The target is a Mov34/MPN/PAD-1 family protein from Pontibacillus halophilus: MVDHCKEVKPLEGCGLLFGKGEVITTVIPMVNENHSPVSFSIRSEALEAVMKERMVRGEQWLGVFHSHPTAPAIPSETDRLMMDDESLCYIIVSLALRQPDVRGYVTEGSQLVPARITLQPKESLS

The starting binder is a nanobody, numbered sequentially along its chain: EVQLVESGGGLVQAGDSLRLSCTASGRIFAGDEIAWFRQAPGKEREFVSVIRWYNGRTDYADSVRGRFSISADSAKNTVYLQMNSLKPEDTAVYYCAVGDKWGPYLNTDGEDVSHWGQGTQVTVSS

Modelled complex:
Amino acid sequence: MVDHCKEVKPLEGCGLLFGKGEVITTVIPMVNENHSPVSFSIRSEALEAVMKERMVRGEQWLGVFHSHPTAPAIPSETDRLMMDDESLCYIIVSLALRQPDVRGYVTEGSQLVPARITLQPKESLS
Amino acid sequence: EVQLVESGGGLVQAGDSLRLSCTASGRIFAGDEIAWFRQAPGKEREFVSVIRWYNGRTDYADSVRGRFSISADSAKNTVYLQMNSLKPEDTAVYYCAVGDKWGPYLNTDGEDVSHWGQGTQVTVSS
Repeated sequence: MVDHCKEVKPLEGCGLLFGKGEVITTVIPMVNENHSPVSFSIRSEALEAVMKERMVRGEQWLGVFHSHPTAPAIPSETDRLMMDDESLCYIIVSLALRQPDVRGYVTEGSQLVPARITLQPKESLS
Repeated sequence: EVQLVESGGGLVQAGDSLRLSCTASGRIFAGDEIAWFRQAPGKEREFVSVIRWYNGRTDYADSVRGRFSISADSAKNTVYLQMNSLKPEDTAVYYCAVGDKWGPYLNTDGEDVSHWGQGTQVTVSS
């Protein structure tokens, strides 16, 4: 997750989070189709392909991560407008400082609120 | 490649209801968004409504919120726009559109639209 976001600076890194229940076990880096340092999108065909592959392995789509190359790990105005799916968690990776800052969020009603996110990562599958 | 065909347009009186259909030929991916836009004579094309394919989440322009309803029938590869309490201001050519990126909704000037339908005319007389 963090290494992918570092590799794509100054653009936003992004990807998908899979696992079971509330535990993220698989991190799948994705191409940011916006090619932007301040926003991201993921090609829908690529999203579906990863979802199907992980579903066969008994995993659920749990969330999305993206990076802030120069801003803190706090949702931007754009992030708040995009992140409205209550079934997903959202991880923001800040690379503004030498030590990466990783924060989790969920949507409650119309608001994006801090959340405890459990990661027990395994090797990425691709 | 997806192709979109709209139907159901026509001439109605103010206060009437009308149901538009948009049928897709080809593959719709889980991350795709299907939207309705409209263009009145002499005006810019404007966003009306959007539905996200995988989870059915919707959004509406303020001018139609509460009057229009978007829905999908995945078995028929079809999206519907139920238009209630129609006004002369709703007179326009209505276009179906598909976005092939998961991210921000297609709720602006349509720059992220990958394919447009041919359009169907809706005319509301006073």

The site on the target includes a helix bearing Ser44, Glu45 and Glu48, a hydrophobic patch around Leu47, Trp61 and Val64, and a stretch running from Met82 to the acidic Asp84 and Asp85. The binder's CDR1 meets the helix, CDR2 faces the aspartates, and CDR3 lays Trp102 on the patch. All structures and binding outcomes here are computed, not measured. Each step mutates the parent sequence, meaning the best design so far.

A binder carrying glutamate in place of Asp100 and arginine in place of Tyr105, both in CDR3, is predicted to bind far less well than the parent sequence. Asp100 hydrogen-bonds through its backbone to target Ser44, while Tyr105 only grazes target Asp84. The variant has no reliable pose, so contacts cannot explain the loss.

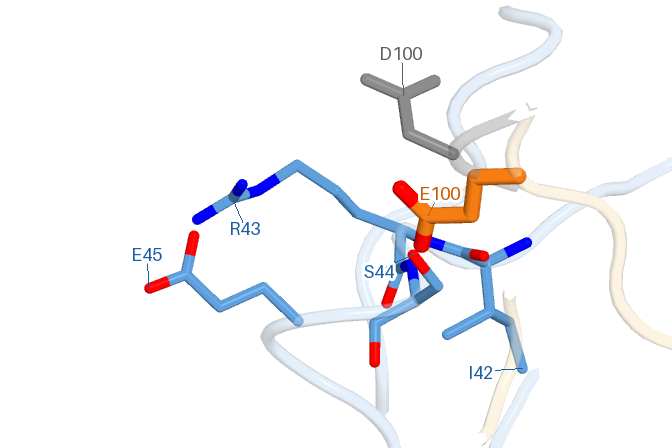
Glutamate (orange) replaces Asp100 (gray) near target Arg43, Ser44 and Glu45 (blue), with the variant laid onto the parent's pose. In every panel, a dashed line is a polar contact in that particular model; a bond that most other predictions lack is treated as absent in the text.

For tyrosine in place of Phe29, again with arginine in place of Tyr105, the model expects binding to fall sharply. Phe29, in CDR1, rests against target Ser44, Glu45 and Glu48. Where the new side chains would sit is unknown, as the pose is again uncertain.

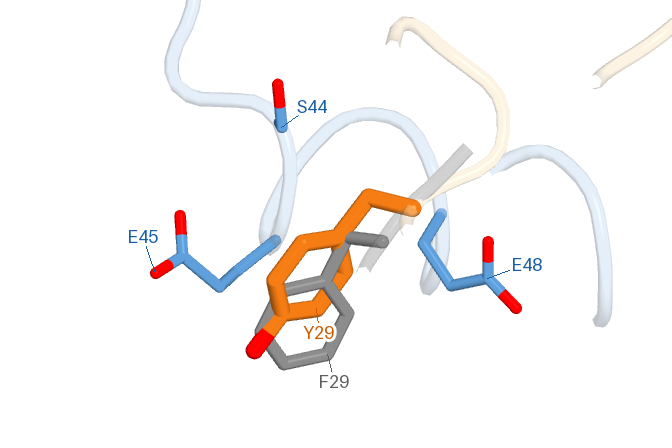
Tyrosine replaces Phe29 beside target Ser44, Glu45 and Glu48.

Tyrosine in place of Phe29 with aspartate in place of Lys101 shifts predicted binding very unfavorably. Lys101 lies against target Glu33 and Ser41, so an acid here might be repelled, but no dependable pose supports that inference.

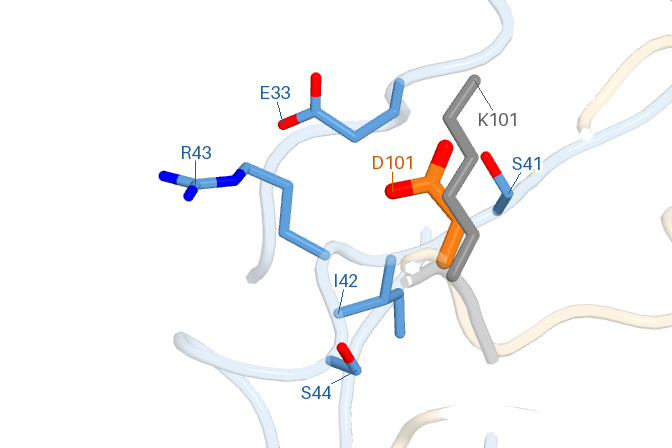
Aspartate replaces Lys101 near target Glu33 and Ser41.

Arginine in place of Tyr105 with proline in place of Gly110 greatly strengthens predicted binding. Arg105 packs against target Met82 and Asp84 and hydrogen-bonds to the backbone of target Leu81 and Met82. Binder Trp102 gains target Ile42 and Leu88, while CDR2 trades hydrogen bonds for a salt bridge from Arg57 to target Asp85. Pro110 makes no steady contact but may stiffen CDR3; since Arg105 fared badly with other partners, context evidently matters. This pair enters the parent sequence.

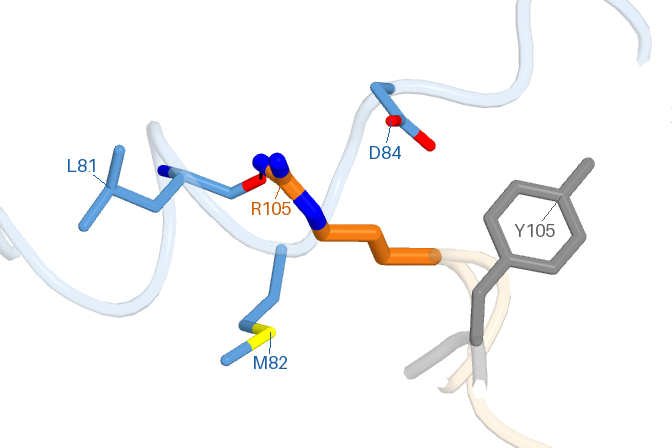
Arginine replaces Tyr105 beside target Leu81, Met82 and Asp84, with the old binder laid onto the new pose.

The variant with serine in place of Gly56 and asparagine in place of Asp109 seems, in the model, to bind about as strongly as the parent sequence. Neither position has a lasting target contact before or after, and the parent stays.

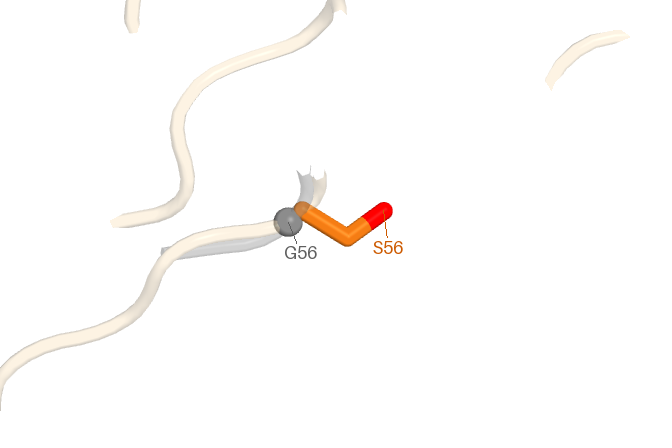
Serine replaces Gly56, with no target residue close enough to draw.

A binder with glutamate in place of Asp100 and threonine in place of Gly103 is predicted to outperform the parent sequence. Glu100 keeps the backbone bonds to target Ser44. Thr103 packs against target Ser41 and Met82, where glycine had no side chain to offer, and binder Lys101 also settles onto that serine. The added packing is a plausible cause, though neither mutation is tested alone. Both are carried forward.

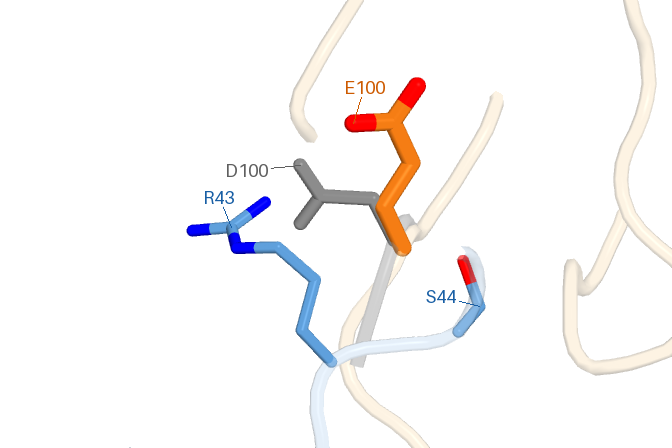
Glutamate replaces Asp100 beside target Arg43 and Ser44.

For phenylalanine in place of Tyr54 and histidine in place of Arg105, the model expects binding to fall. Phe54 keeps target Trp61 and adds Met51. His105 still hydrogen-bonds to target Asp84, but loses the salt bridge that the parent's arginine now makes there, and the bond to target Leu81. A shorter, mostly neutral side chain probably suits this acidic edge less well.

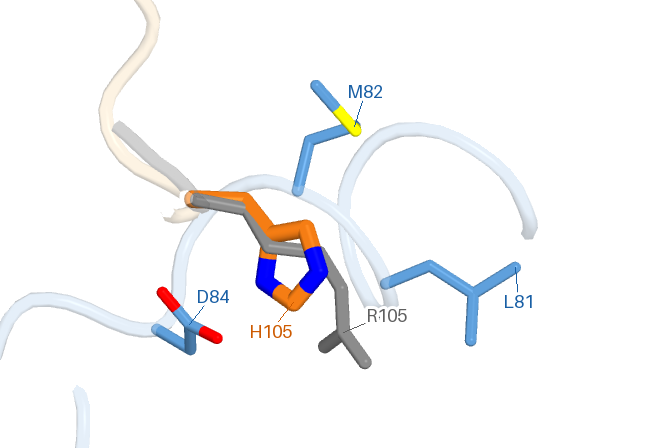
Histidine replaces Arg105 near target Leu81, Met82 and Asp84.

Serine in place of Thr103 with tyrosine in place of Arg105 moves predicted binding steeply downward. Lacking threonine's methyl group, Ser103 only brushes target Ser41 and Met82. Tyr105 holds on to that methionine but gives up target Leu81 and Asp84. Either loss could contribute.

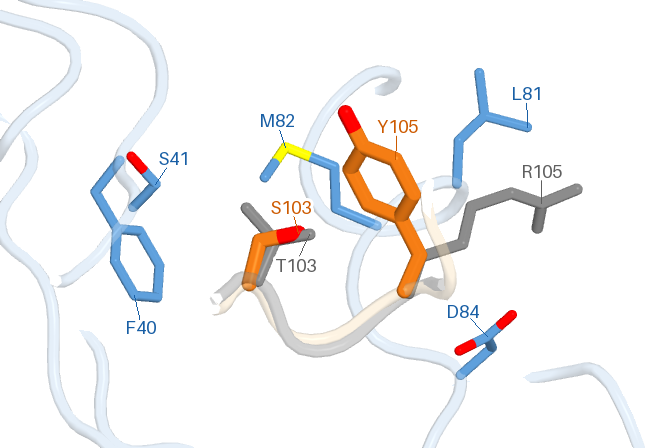
Serine replaces Thr103 and tyrosine replaces Arg105 near target Ser41, Met82 and Asp84.

Leucine in place of Arg52, lysine in place of both Arg57 and Arg105, and serine in place of Pro104 together greatly weaken predicted binding. Leu52 loses a marginal contact with target Asp85. The lysines keep salt bridges to target Asp84, but Lys57 lets go of target Asp85 and Lys105 of target Leu81. Ser104 exchanges proline's packing on target Phe40, Met83 and Tyr90 for a hydrogen bond to the target's Met82 backbone. Keeping the charges at 57 and 105 is not enough in this combination.

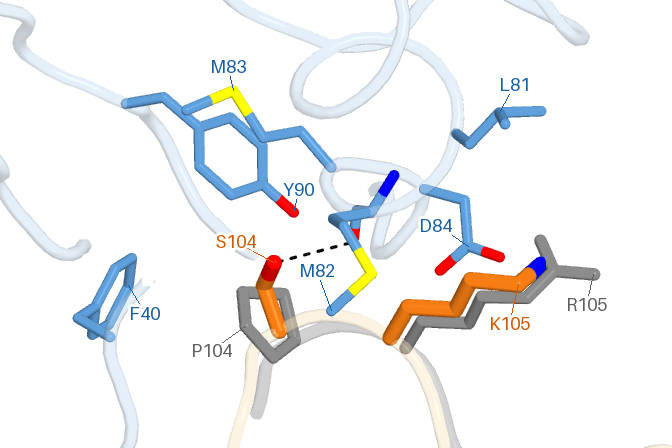
Serine replaces Pro104 and lysine replaces Arg105 near target Phe40, Met83, Asp84 and Tyr90.

The variant with threonine in place of Asp32 and tyrosine in place of Arg57 is expected to bind much less strongly than the parent sequence. Thr32 loses the hydrogen bond to target Ser44, and uncharged Tyr57 loses the salt bridges to target Asp84 and Asp85. Binder Arg52, Tyr54 and Asn55 take up the latter aspartate, apparently without compensating.

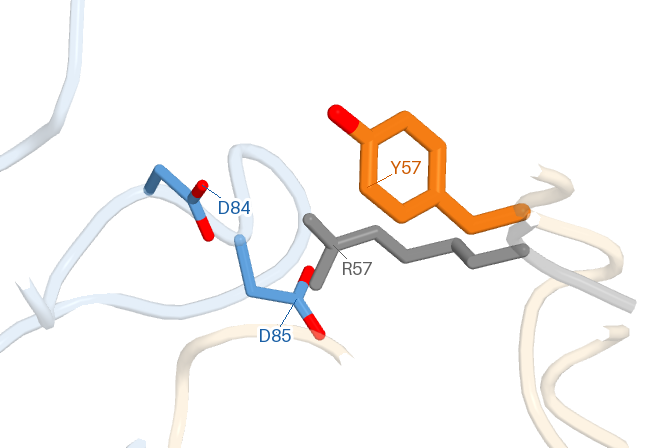
Tyrosine replaces Arg57 beside target Asp84 and Asp85.

A binder carrying tyrosine in place of Phe29, glutamate in place of Asp32, and aspartate in place of both Arg52 and Asn55 is predicted to fall far short of the parent sequence. Positions 52 and 55 lie near target Asp85, so repulsion is plausible, but there is no trustworthy pose to check.

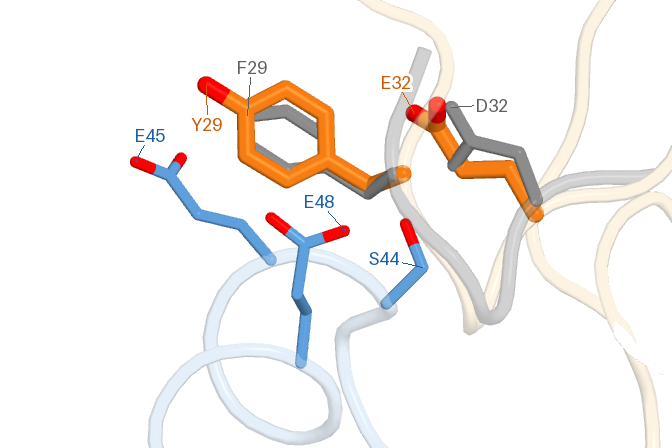
Tyrosine replaces Phe29 and glutamate replaces Asp32 near target Ser44, Glu45 and Glu48, with the variant laid onto the parent's pose.

For serine in place of Arg52 and phenylalanine in place of Trp102, the model expects a large drop in binding. Ser52 makes no steady contact. Phe102 still covers target Leu47, Trp61 and Val64 but no longer packs on Ile42 or Leu88, and binder Thr103 and Pro104 also lose packing. The smaller ring probably underfills the patch.

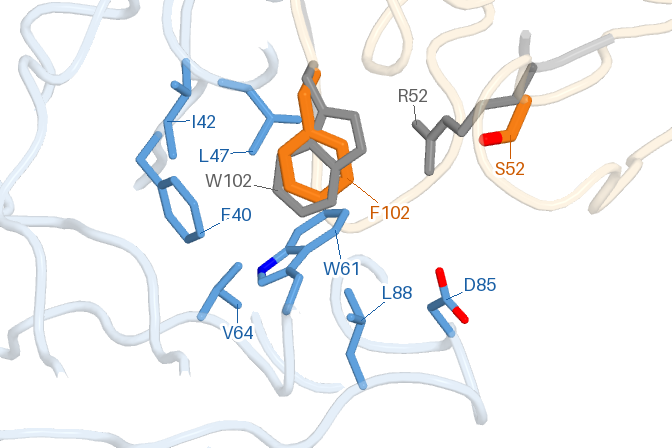
Phenylalanine replaces Trp102 and serine replaces Arg52 near target Ile42, Trp61, Asp85 and Leu88.

Glycine in place of Arg27 with valine in place of Arg57 shifts predicted binding strongly for the worse. Arg27 pairs with target Glu48, despite the nearby like charge of target Lys52, and Arg57 pairs with the target's aspartates. Neither replacement holds a contact, so salt bridges vanish from both flanks of the site.

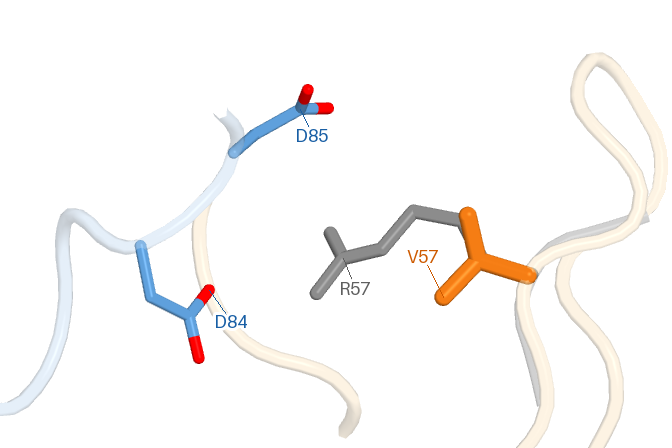
Valine replaces Arg57 near target Asp84 and Asp85.

Tyrosine in place of Asp32, isoleucine in place of Lys101, serine in place of Thr103 and lysine in place of Asp109 weaken predicted binding severely. Tyr32 trades its predecessor's hydrogen bond for packing along the target helix, while binder Phe29 loses target Glu45 and Glu48, perhaps through crowding. Ile101 adds target Glu33 and Arg43, Ser103 again sits loosely, and Lys109 stays clear. New packing alone does not ensure a gain.

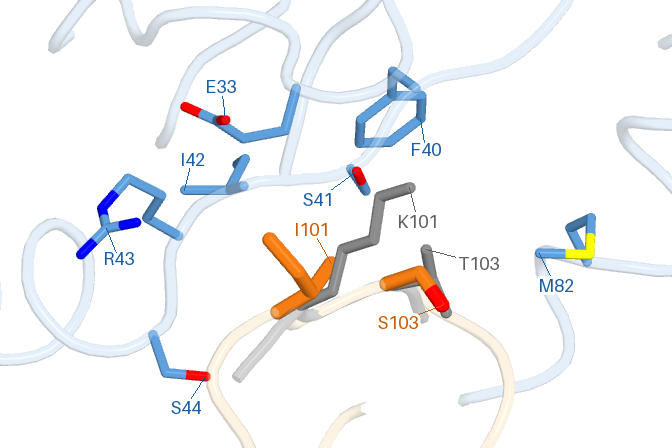
Isoleucine replaces Lys101 and serine replaces Thr103 near target Glu33, Ser41, Arg43 and Met82.

The variant with tyrosine in place of Phe29, aspartate in place of Glu33, phenylalanine in place of Gly99 and arginine in place of Glu111 appears, by prediction, to bind more strongly than the parent sequence. Tyr29 keeps the ring's packing and adds a hydrogen bond to target Glu45. The other mutations make no steady target contact but may alter loop shape or overall charge. Tyr29 also appeared in poorly scoring variants, so it cannot take sole credit. All four are carried forward.

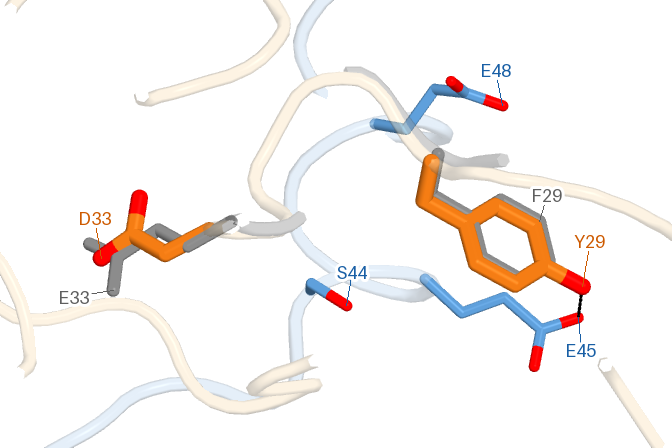
Tyrosine replaces Phe29 and aspartate replaces binder Glu33, with target Ser44, Glu45 and Glu48 drawn.

A binder with phenylalanine in place of Tyr29, alanine in place of Arg57, aspartate in place of Thr103 and lysine in place of Arg105 is predicted to underperform the parent sequence by a wide margin. Phe29 loses the bond to target Glu45, Ala57 abandons the target's aspartates, and Asp103 makes only glancing contacts. Lys105 retains just its packing on target Met82. The blame cannot be apportioned.

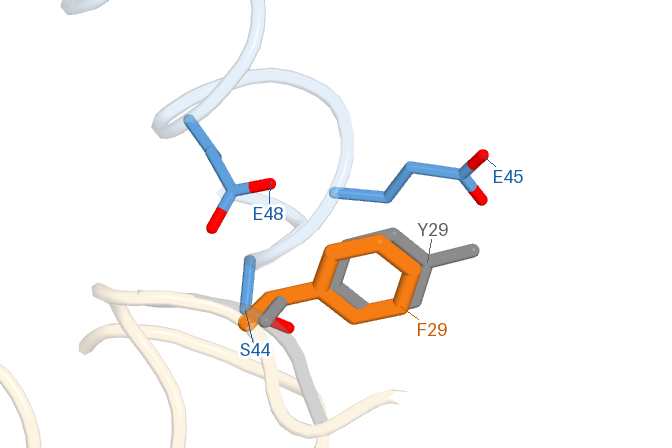
Phenylalanine replaces Tyr29 beside target Ser44, Glu45 and Glu48.

The best design, predicted to bind far better than the start and with a confidently modelled interface, carries Tyr29, Asp33, Phe99, Glu100, Thr103, Arg105, Pro110 and Arg111: EVQLVESGGGLVQAGDSLRLSCTASGRIYAGDDIAWFRQAPGKEREFVSVIRWYNGRTDYADSVRGRFSISADSAKNTVYLQMNSLKPEDTAVYYCAVFEKWTPRLNTDPRDVSHWGQGTQVTVSS

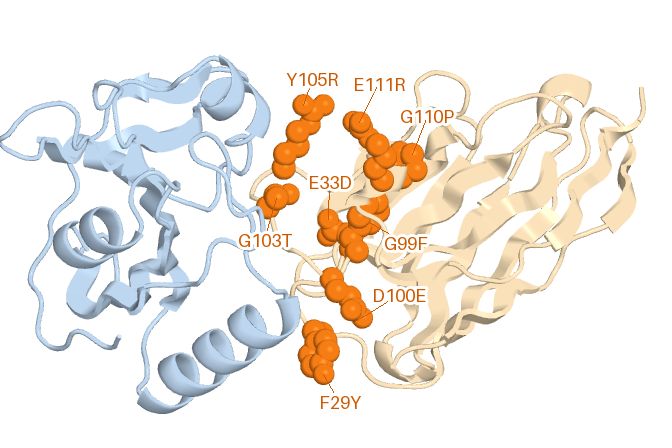
The final complex, with the target pale blue, the binder pale orange and the mutated side chains as orange spheres.

The predictions favor a hydrophobic core with polar flanks, although every step combines mutations and individual roles remain inferences. In CDR3, they favor a large aromatic, Trp102, on the target's Leu47, Trp61 and Val64 patch, with Thr103 and Pro104 packing beside it and backbone hydrogen bonds to target Ile42, Ser44 and Met82. At the target's Asp84 and Asp85 edge, they favor long, positive arginines at binder positions 57 and 105. Along the target helix, they favor binder Arg27 for Glu48, an aromatic with a hydroxyl at 29 for Glu45, and aspartate at 32 for Ser44. They disfavor combinations that shrink the core side chains, replace these arginines even with lysine, or set new acids beside the target's own.